# Mutating a minibinder against a bacterial OsmC family peroxiredoxin

The target is a bacterial OsmC family peroxiredoxin, and the binder is an 89-residue miniprotein. Every structure and binding outcome described here is computed, and none has been measured.

Target sequence: MAEIVLVRQNHHFETEFWAADPQEDESAELLPVTRIHSLTPYGMLLASLGACTAVVVSTYAQHHGIHLHEVEMTLEYNRSFDEDCEDCEELGEFHEDIEVAIRFDGDLTPAIQQRLLAVSKQCPIHKMLEDGIETRFNLAPQTVED

Starting design: SFFFDDDDLSPEEKILVFFLKALISAQQTFAKLISSFSEDDFDDDDDDDDDDIDFWANSDEYQDFEKKVEEVFKQFLKLFRKYDNDFHH

Predicted complex (target, then binder):
């Protein structure tokens, strides 16, 4: 199972969310979230993580005079069963992870982008999830923009 | 437009929406507070990158924000796990 949310936050902390239609379970198309019931509980989990992460990096940037204009995150929740364990007898055994691909828009050097990526990991929601859900933060691939 | 209207939601979804709205509100309040304090007497303006992140993350303002977020999200996680267990067994 996979769930994807896109979070976009400008430097005024105005936040927008994009998600797949929950009625089309296999749809990959992301649509603007205009009503909260367009999100599943997994979508709400991702939205809360993305919003928290964006606030953390944006406040850090503003405090340090870094010209960050917008943060965009694609967050993906994945649940999979251990395919290598053919003799697993435990009920409900599965792996959960969240992949976070972050794009920083602004007047930024690569070094500053790496610093902001490190700051992203200070998000308190990320810290709370580490014991139960593996979460990985990476800069978004540049080919996404081309 | 904001997406946190609670029309036609199940009881579990209403609780999750309430916690998400409270979380975002707390984050926005913290963001505005931190921006107002930013450059004057917050710290000594160290040039070291590694120390800068650790100092900022251990500031009283950040730790207060962190505690507020943790309180709200802890309740969200409890409801999320109940929803997940009831839905998937």
């Amino acid at each position: 199972m996979a769930e994807i949310v896109l979070v976009r936050q400008n430097h005024h902390f105005e936040t927008e969310f994009w998600a797949a239609d929950p009625q089309e379970d296999e749809s990959a198309e992301l649509l603007p979230v205009t009503r909260i019931h367009s999100l599943t509980p997994y979508g709400m989990l991702l939205a809360s993580l993305g919003a928290c992460t964006a606030v953390v990096v944006s406040t850090y940037a503003q405090h340090h005079g870094i010209h960050l204009h917008e943060v965009e995150m694609t967050l993906e929740y994945n649940r999979s069963f251990d395919e290598d364990c053919e003799d697993c007898e435990e009920l409900g055994e599965f792996h959960e992870d969240i992949e976070v691909a972050i794009r920083f828009d602004g007047d930024l050097t690569p070094a500053i982008q790496q610093r902001l990526l490190a700051v992203s990991k200070q998000c308190p929601i990320h810290k709370m999830l580490e014991d139960g859900i593996e979460t990985r933060f990476n800069l978004a691939p540049q080919t996404v923009e081309d | 437009s904001f997406f946190f209207d609670d029309d036609d939601l199940s009881p579990e979804e209403k609780i999750l929406v309430f916690f998400l709205k409270a979380l975002i509100s707390a984050q926005q309040t913290f963001a505005k507070l931190i921006s107002s304090f930013s450059e004057d007497d917050f710290d000594d303006d160290d040039d070291d990158d590694d120390d800068d992140i650790d100092f900022w993350a251990n500031s009283d303002e950040y730790q207060d924000f962190e505690k507020k977020v943790e309180e709200v999200f802890k309740q969200f996680l409890k409801l999320f796990r109940k929803y997940d267990n009831d839905f998937h067994h």

The binder lays three helices against a mostly helical face of the target. In helix 1, L20 rests on target I36, M44 and S48, and Q27 lies against target A51, C52 and V55. Helix 2 sets I53 and W56 against the surface around target Y60. Helix 3 runs from Y62, beside target V56 and Q122, through F73, among target L45, I125, M128 and L129, to F80 and Y83 at target P41. Salt bridges reach target R79, E96, R115 and K127.

Each mutant is built on and compared with the working design, meaning the best design so far. Mutations always refer to the binder.

## 1. V17A/D40V

This mutant is predicted to bind better. In helix 1, V17 touches target I36, whereas the smaller A17 meets target M44. Binder L20 gains target A47 and F30 gains target V55, although L16 and L23 lose some contact. The shorter side chain may let the helix settle differently, but loop position 40, which has no lasting contact as either residue, could also contribute. Both mutations enter the working design.

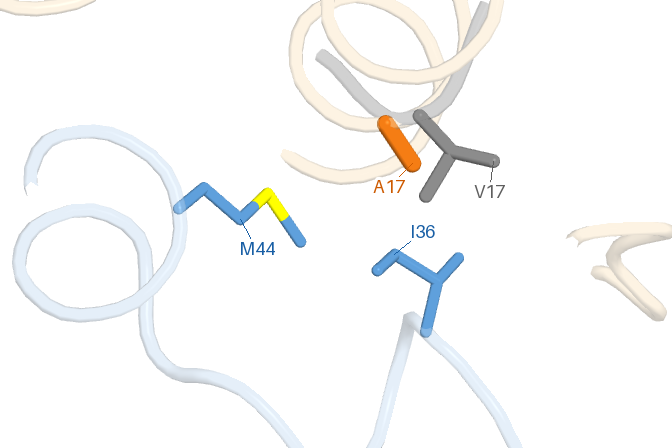
V17A beside target I36 and M44, with the old side chain in gray, the new one in orange and target residues in blue. The close-ups each come from a single predicted structure, whose polar contacts are dashed; a bond that most other predictions lack is treated as absent in the text.

## 2. Y62W/Y83L

Predicted binding is about the same. In helix 3, Y62 touches target V56 and Q122 and hydrogen bonds to the Q122 backbone. Tryptophan keeps V56 and trades Q122 for P124, so a large ring may compensate for the missing bond. L83 only grazes target P41, where tyrosine makes fuller contact. Neither mutation is kept.

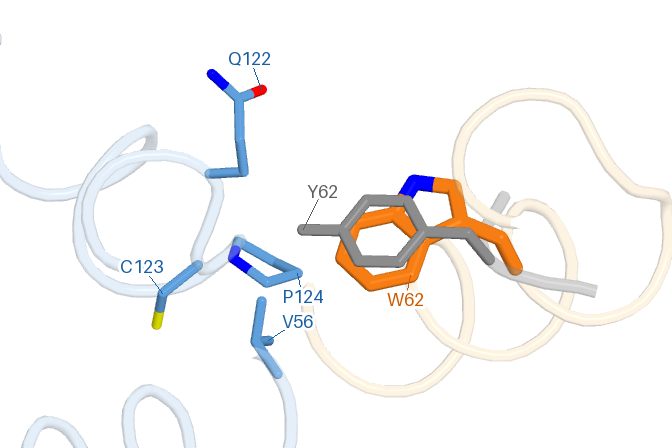
Y62W with target V56, Q122, C123 and P124.

## 3. F42R/V69I

The predicted effect is neutral. Arginine at loop position 42 gives up the contact that phenylalanine makes with target H63. In helix 3, I69 touches target P124 and I125 just as valine does, so its extra carbon finds no new partner. The working design stands.

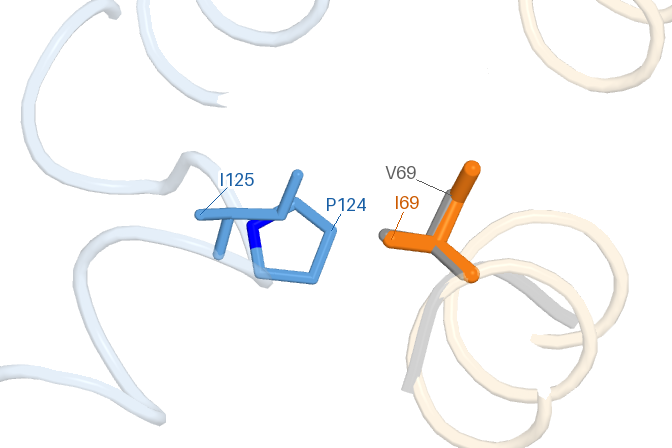
V69I with target P124 and I125.

## 4. L9Q/Y62L

These mutations are predicted to diminish binding. Q9, in the opening loop, stays against target H37 and adds a hydrogen bond to its backbone. L62 loses all of tyrosine's contacts with target V56 and Q122, and binder F65 also leaves V56. Position 62 is the likelier cause, since leucine seems too short to span a gap that tyrosine and tryptophan both cross. The mutant is dropped.

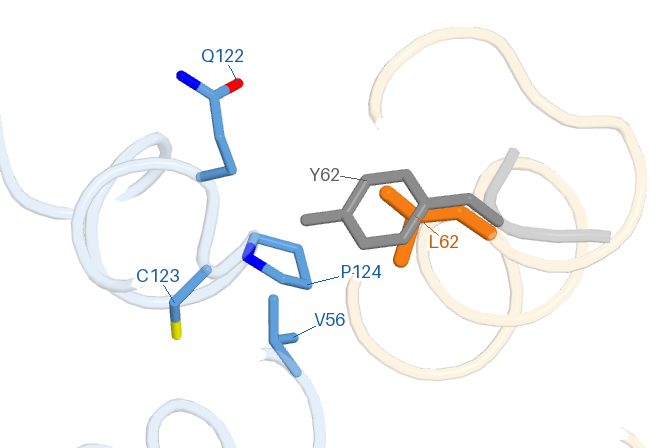
Y62L with target V56, Q122, C123 and P124.

## 5. D48P/R81P

The pair is predicted to bind worse. Loop residue D48 forms a salt bridge with target R115, and R81 in helix 3 forms one with target E96. The prolines remove both bridges, and the binder shifts, with helix 1 losing target M44 at A17, A47 at L20 and A51 at Q27. Proline also lacks the backbone NH that a helix uses, so P81 may distort helix 3. Neither is retained.

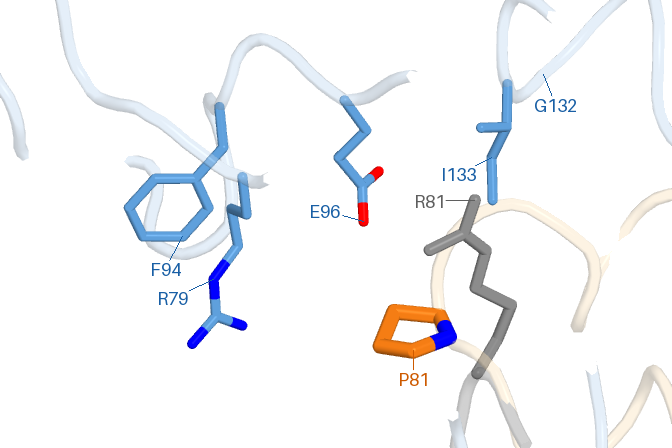
R81P with target R79, F94, E96, G132 and I133.

## 6. F42R/F80L

Predicted binding hardly moves. R42 again lets go of target H63. In helix 3, L80 reaches the same target residues as phenylalanine, namely P41, Y42 and L45, which suggests that this patch needs hydrophobic bulk but not necessarily a ring. The working design is unchanged.

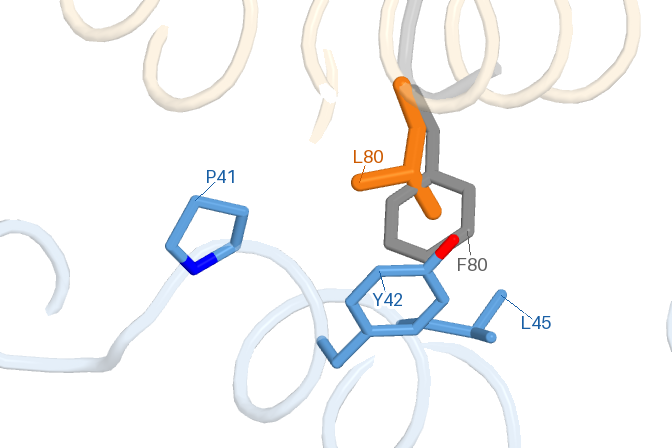
F80L with target P41, Y42 and L45.

## 7. L20P/F65I

The predicted effect is strongly negative. In the working design, L20 lies among target I36, M44, A47 and S48, and F65 covers target V56 and P124. The mutant cannot be placed reliably, so its contacts are unknown. Proline may break helix 1, and isoleucine may leave a gap beneath helix 3, but the two effects cannot be separated. Both are discarded.

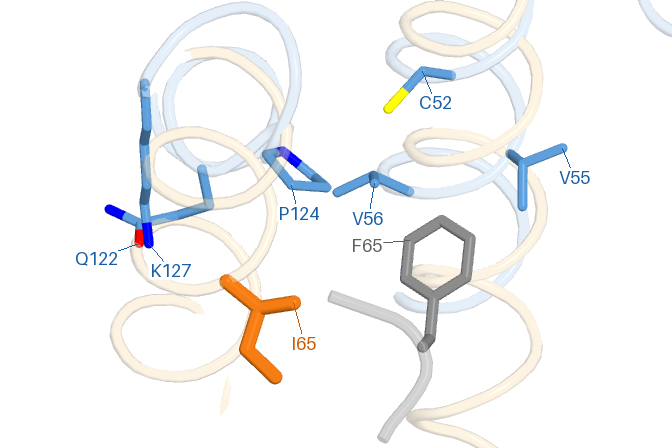
F65I, overlaid on the working design's pose, with target C52, V55, V56, Q122, P124 and K127.

## 8. F30M/I53N

This combination is predicted to bind worse. In helix 1, M30 keeps target T59 and exchanges V55 for F13. The larger change is in helix 2, where I53 fits among target Y60, R115, V119 and Q122, while N53 holds none of them. A small polar amide probably suits these rings and carbon chains poorly. The working design keeps F30 and I53.

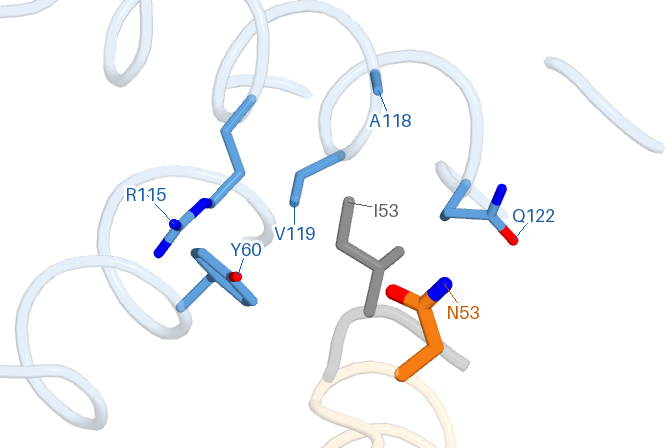
I53N with target Y60, R115, A118, V119 and Q122.

## 9. A57T/D84I

No clear change in binding is predicted. Threonine at position 57 of helix 2 firms up a marginal contact with target Q122. I84 in helix 3 still touches target Y42, but gives up aspartate's hydrogen bond to it and the salt bridge with target R79. It also removes a negative charge near target E96, so gains and losses may cancel. Neither mutation is adopted.

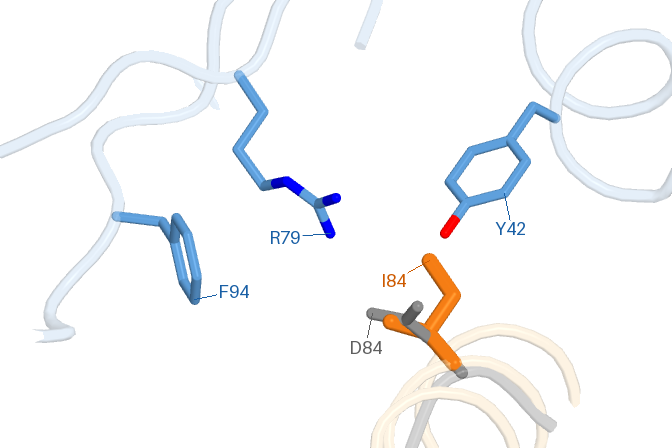
D84I with target Y42, R79 and F94.

## 10. E39P/Y83W

The changes are predicted to boost binding. Y83 touches target P41, and the broader W83 covers both P41 and Y42. In the loop after helix 1, E39 has no stable partner, while P39 brushes target Q62, H63 and G65. Next door, binder V40 gains a backbone-to-backbone hydrogen bond with target H63, as F42 leaves that histidine. A stiffer loop and a wider ring could each help, and both join the working design.

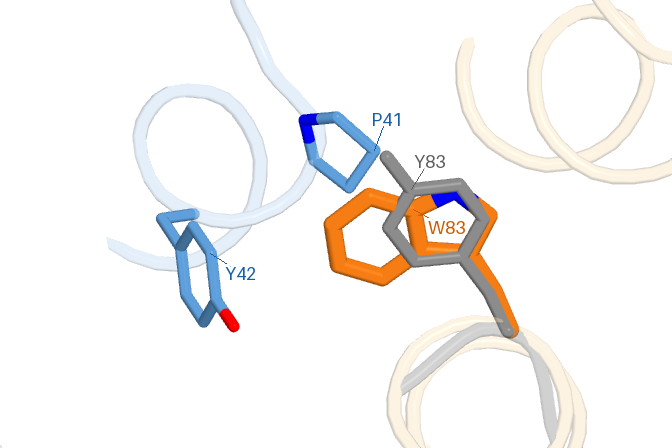
Y83W with target P41 and Y42.

## 11. K21R/F42L

Binding is predicted to stay level. R21 in helix 1 keeps lysine's contact with target I36 and adds a hydrogen bond to target H37, without evident benefit. Loop residue F42 now lies against target H64, and leucine does the same. Together with the arginine mutants, this suggests that position 42 is permissive. Nothing is carried forward.

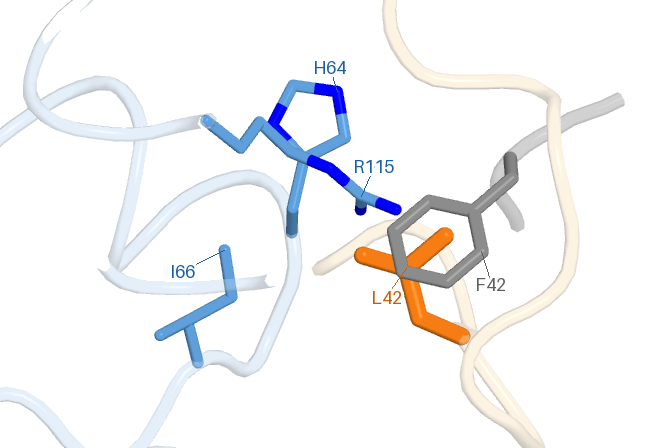
F42L with target H64, I66 and R115, the earlier binder overlaid on the mutant's pose.

## 12. E13D/E70M

The predicted effect is negative. Position 13 of helix 1 only skims target P41 and M44 with either acid. In helix 3, M70 extends glutamate's contact with target M128 to P124 and K127, while binder Q28 loses its hydrogen bond to the backbone of target F13. The contacts do not clearly explain the decline. Both glutamates stay.

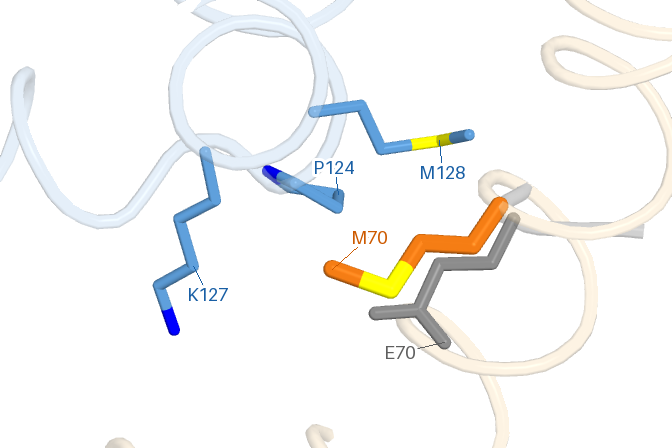
E70M with target P124, K127 and M128.

## 13. Q27D/L77M

This mutant is predicted to bind better. In helix 1, Q27 rests against target A51, C52 and V55. The shorter D27 keeps V55 and hydrogen bonds to the backbone of C52. M77 in helix 3 touches target L129 as leucine does, and binder F65 takes over from F30 at target V55. The new hydrogen bond is a plausible source of the gain, though methionine may also fit better. The working design takes both mutations.

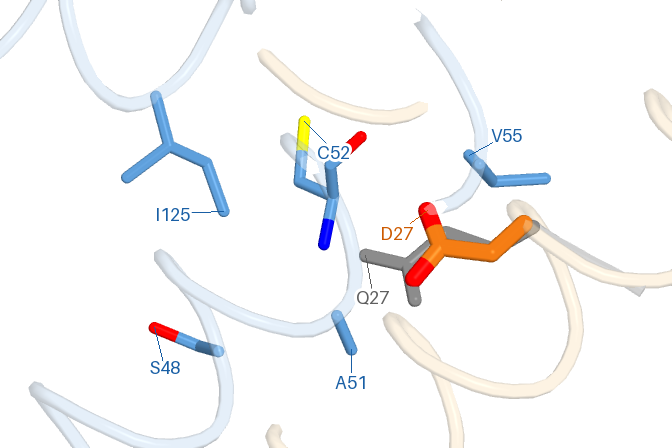
Q27D with target S48, A51, C52, V55 and I125.

## 14. L9G/L20E

The pair is predicted to bind far worse. G9 gives up what is by now only a faint contact with target H37. E20 loses leucine's hold on target M44, A47 and S48 and scarcely reaches I36. The binder shifts, and L16, A17 and I24 along helix 1 lose contacts too. A charge in this largely nonpolar site is the likely cause. The mutant is set aside.

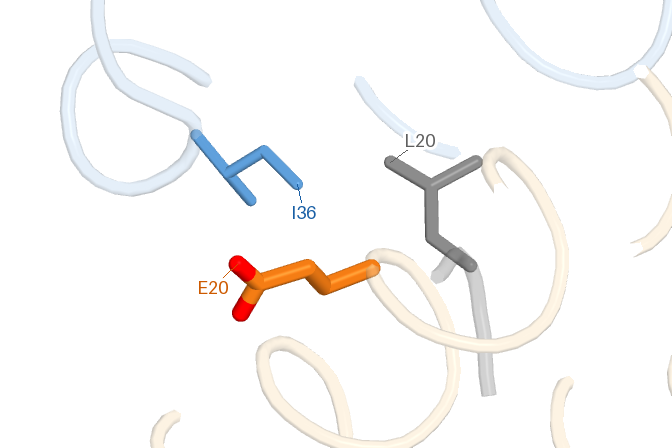
L20E with target I36, the earlier binder overlaid on the mutant's pose.

## 15. D52H/W56F

The predicted effect is negligible. In helix 2, H52 loses aspartate's salt bridge with target R115 and only lightly meets target Y60. F56 keeps target T59 and Y60 but lacks tryptophan's reach to V56, H63 and H64. The contacts leave it unclear why these losses cost so little. D52 and W56 remain.

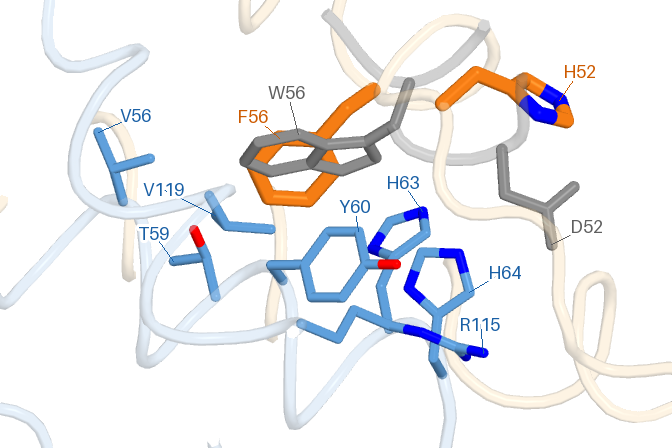
D52H and W56F with target V56, T59, Y60, H63, H64, R115 and V119.

## 16. P39N/F73M

These mutations are predicted to diminish binding sharply. N39 loses proline's light contacts with target Q62, H63 and G65. In helix 3, M73 keeps target I125 and M128 but no longer reaches L45 and L129. The phenyl ring appears to bridge two target helices in a way methionine cannot, although a looser loop at position 39 may share the blame. Neither is kept.

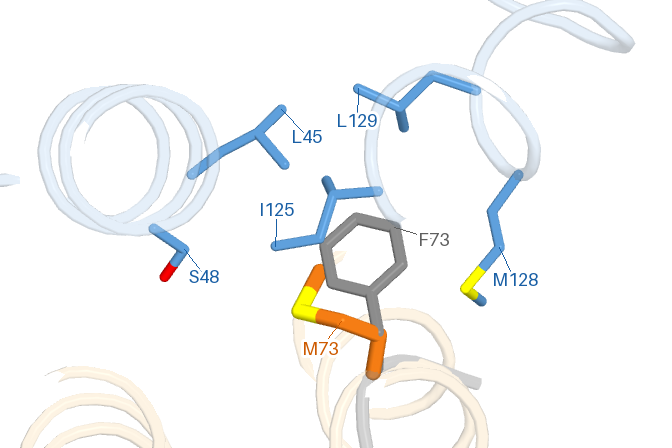
F73M with target L45, S48, I125, M128 and L129.

## 17. L9P/Y62R

The mutant is predicted to bind much worse. No dependable placement emerges, so only the old contacts can be read. L9 is barely in reach of target H37, whereas Y62 lies against target V56 and hydrogen bonds to the backbone of Q122. A flexible, charged arginine is probably a poor substitute for that ring, though P9 may also disturb the opening loop. The working design stands.

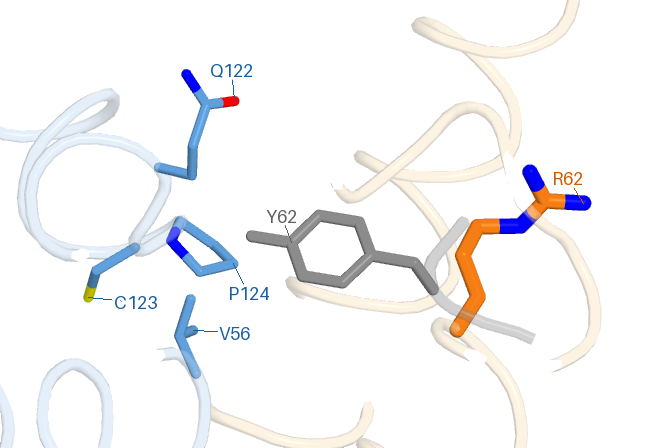
Y62R with target V56, Q122, C123 and P124.

## The resulting design

The best design is mutant 13, which carries V17A/Q27D/E39P/D40V/L77M/Y83W. It is predicted to bind far better than the starting design, and its interface is modelled with confidence.

Final sequence: SFFFDDDDLSPEEKILAFFLKALISADQTFAKLISSFSPVDFDDDDDDDDDDIDFWANSDEYQDFEKKVEEVFKQFMKLFRKWDNDFHH

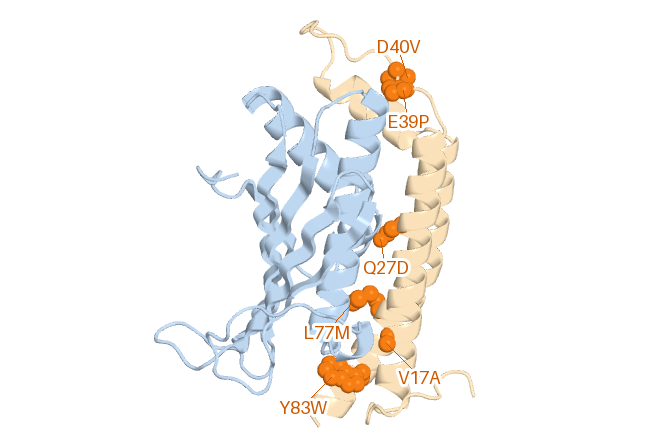
The whole final complex, with the target in pale blue, the binder in pale orange and side chains that differ from the start as orange spheres.

## What this target wants from a binder

Because every mutant pairs two changes, the preference at any single position is an inference. The predictions favor hydrophobic anchors on all three binder helices: leucine at 20 against target I36 and M44, isoleucine at 53 against target Y60 and V119, and phenylalanine at 73 between target L45 and the I125–L129 stretch. Position 62 appears to need a large aromatic residue beside target V56, and nearby F65 is best preserved.

Around these anchors, the predictions favor small A17 together with V40, D27 bonding to the target C52 backbone together with M77, and loop-stiffening P39 together with W83 over target P41 and Y42. Binder positions 42, 56, 69 and 80 tolerate the substitutions tried.

The predictions argue against proline within the contacting helices, charged or polar residues at the hydrophobic anchors, and trading the rings at 62 and 73 for nonaromatic side chains. An added contact or hydrogen bond does not by itself ensure better predicted binding.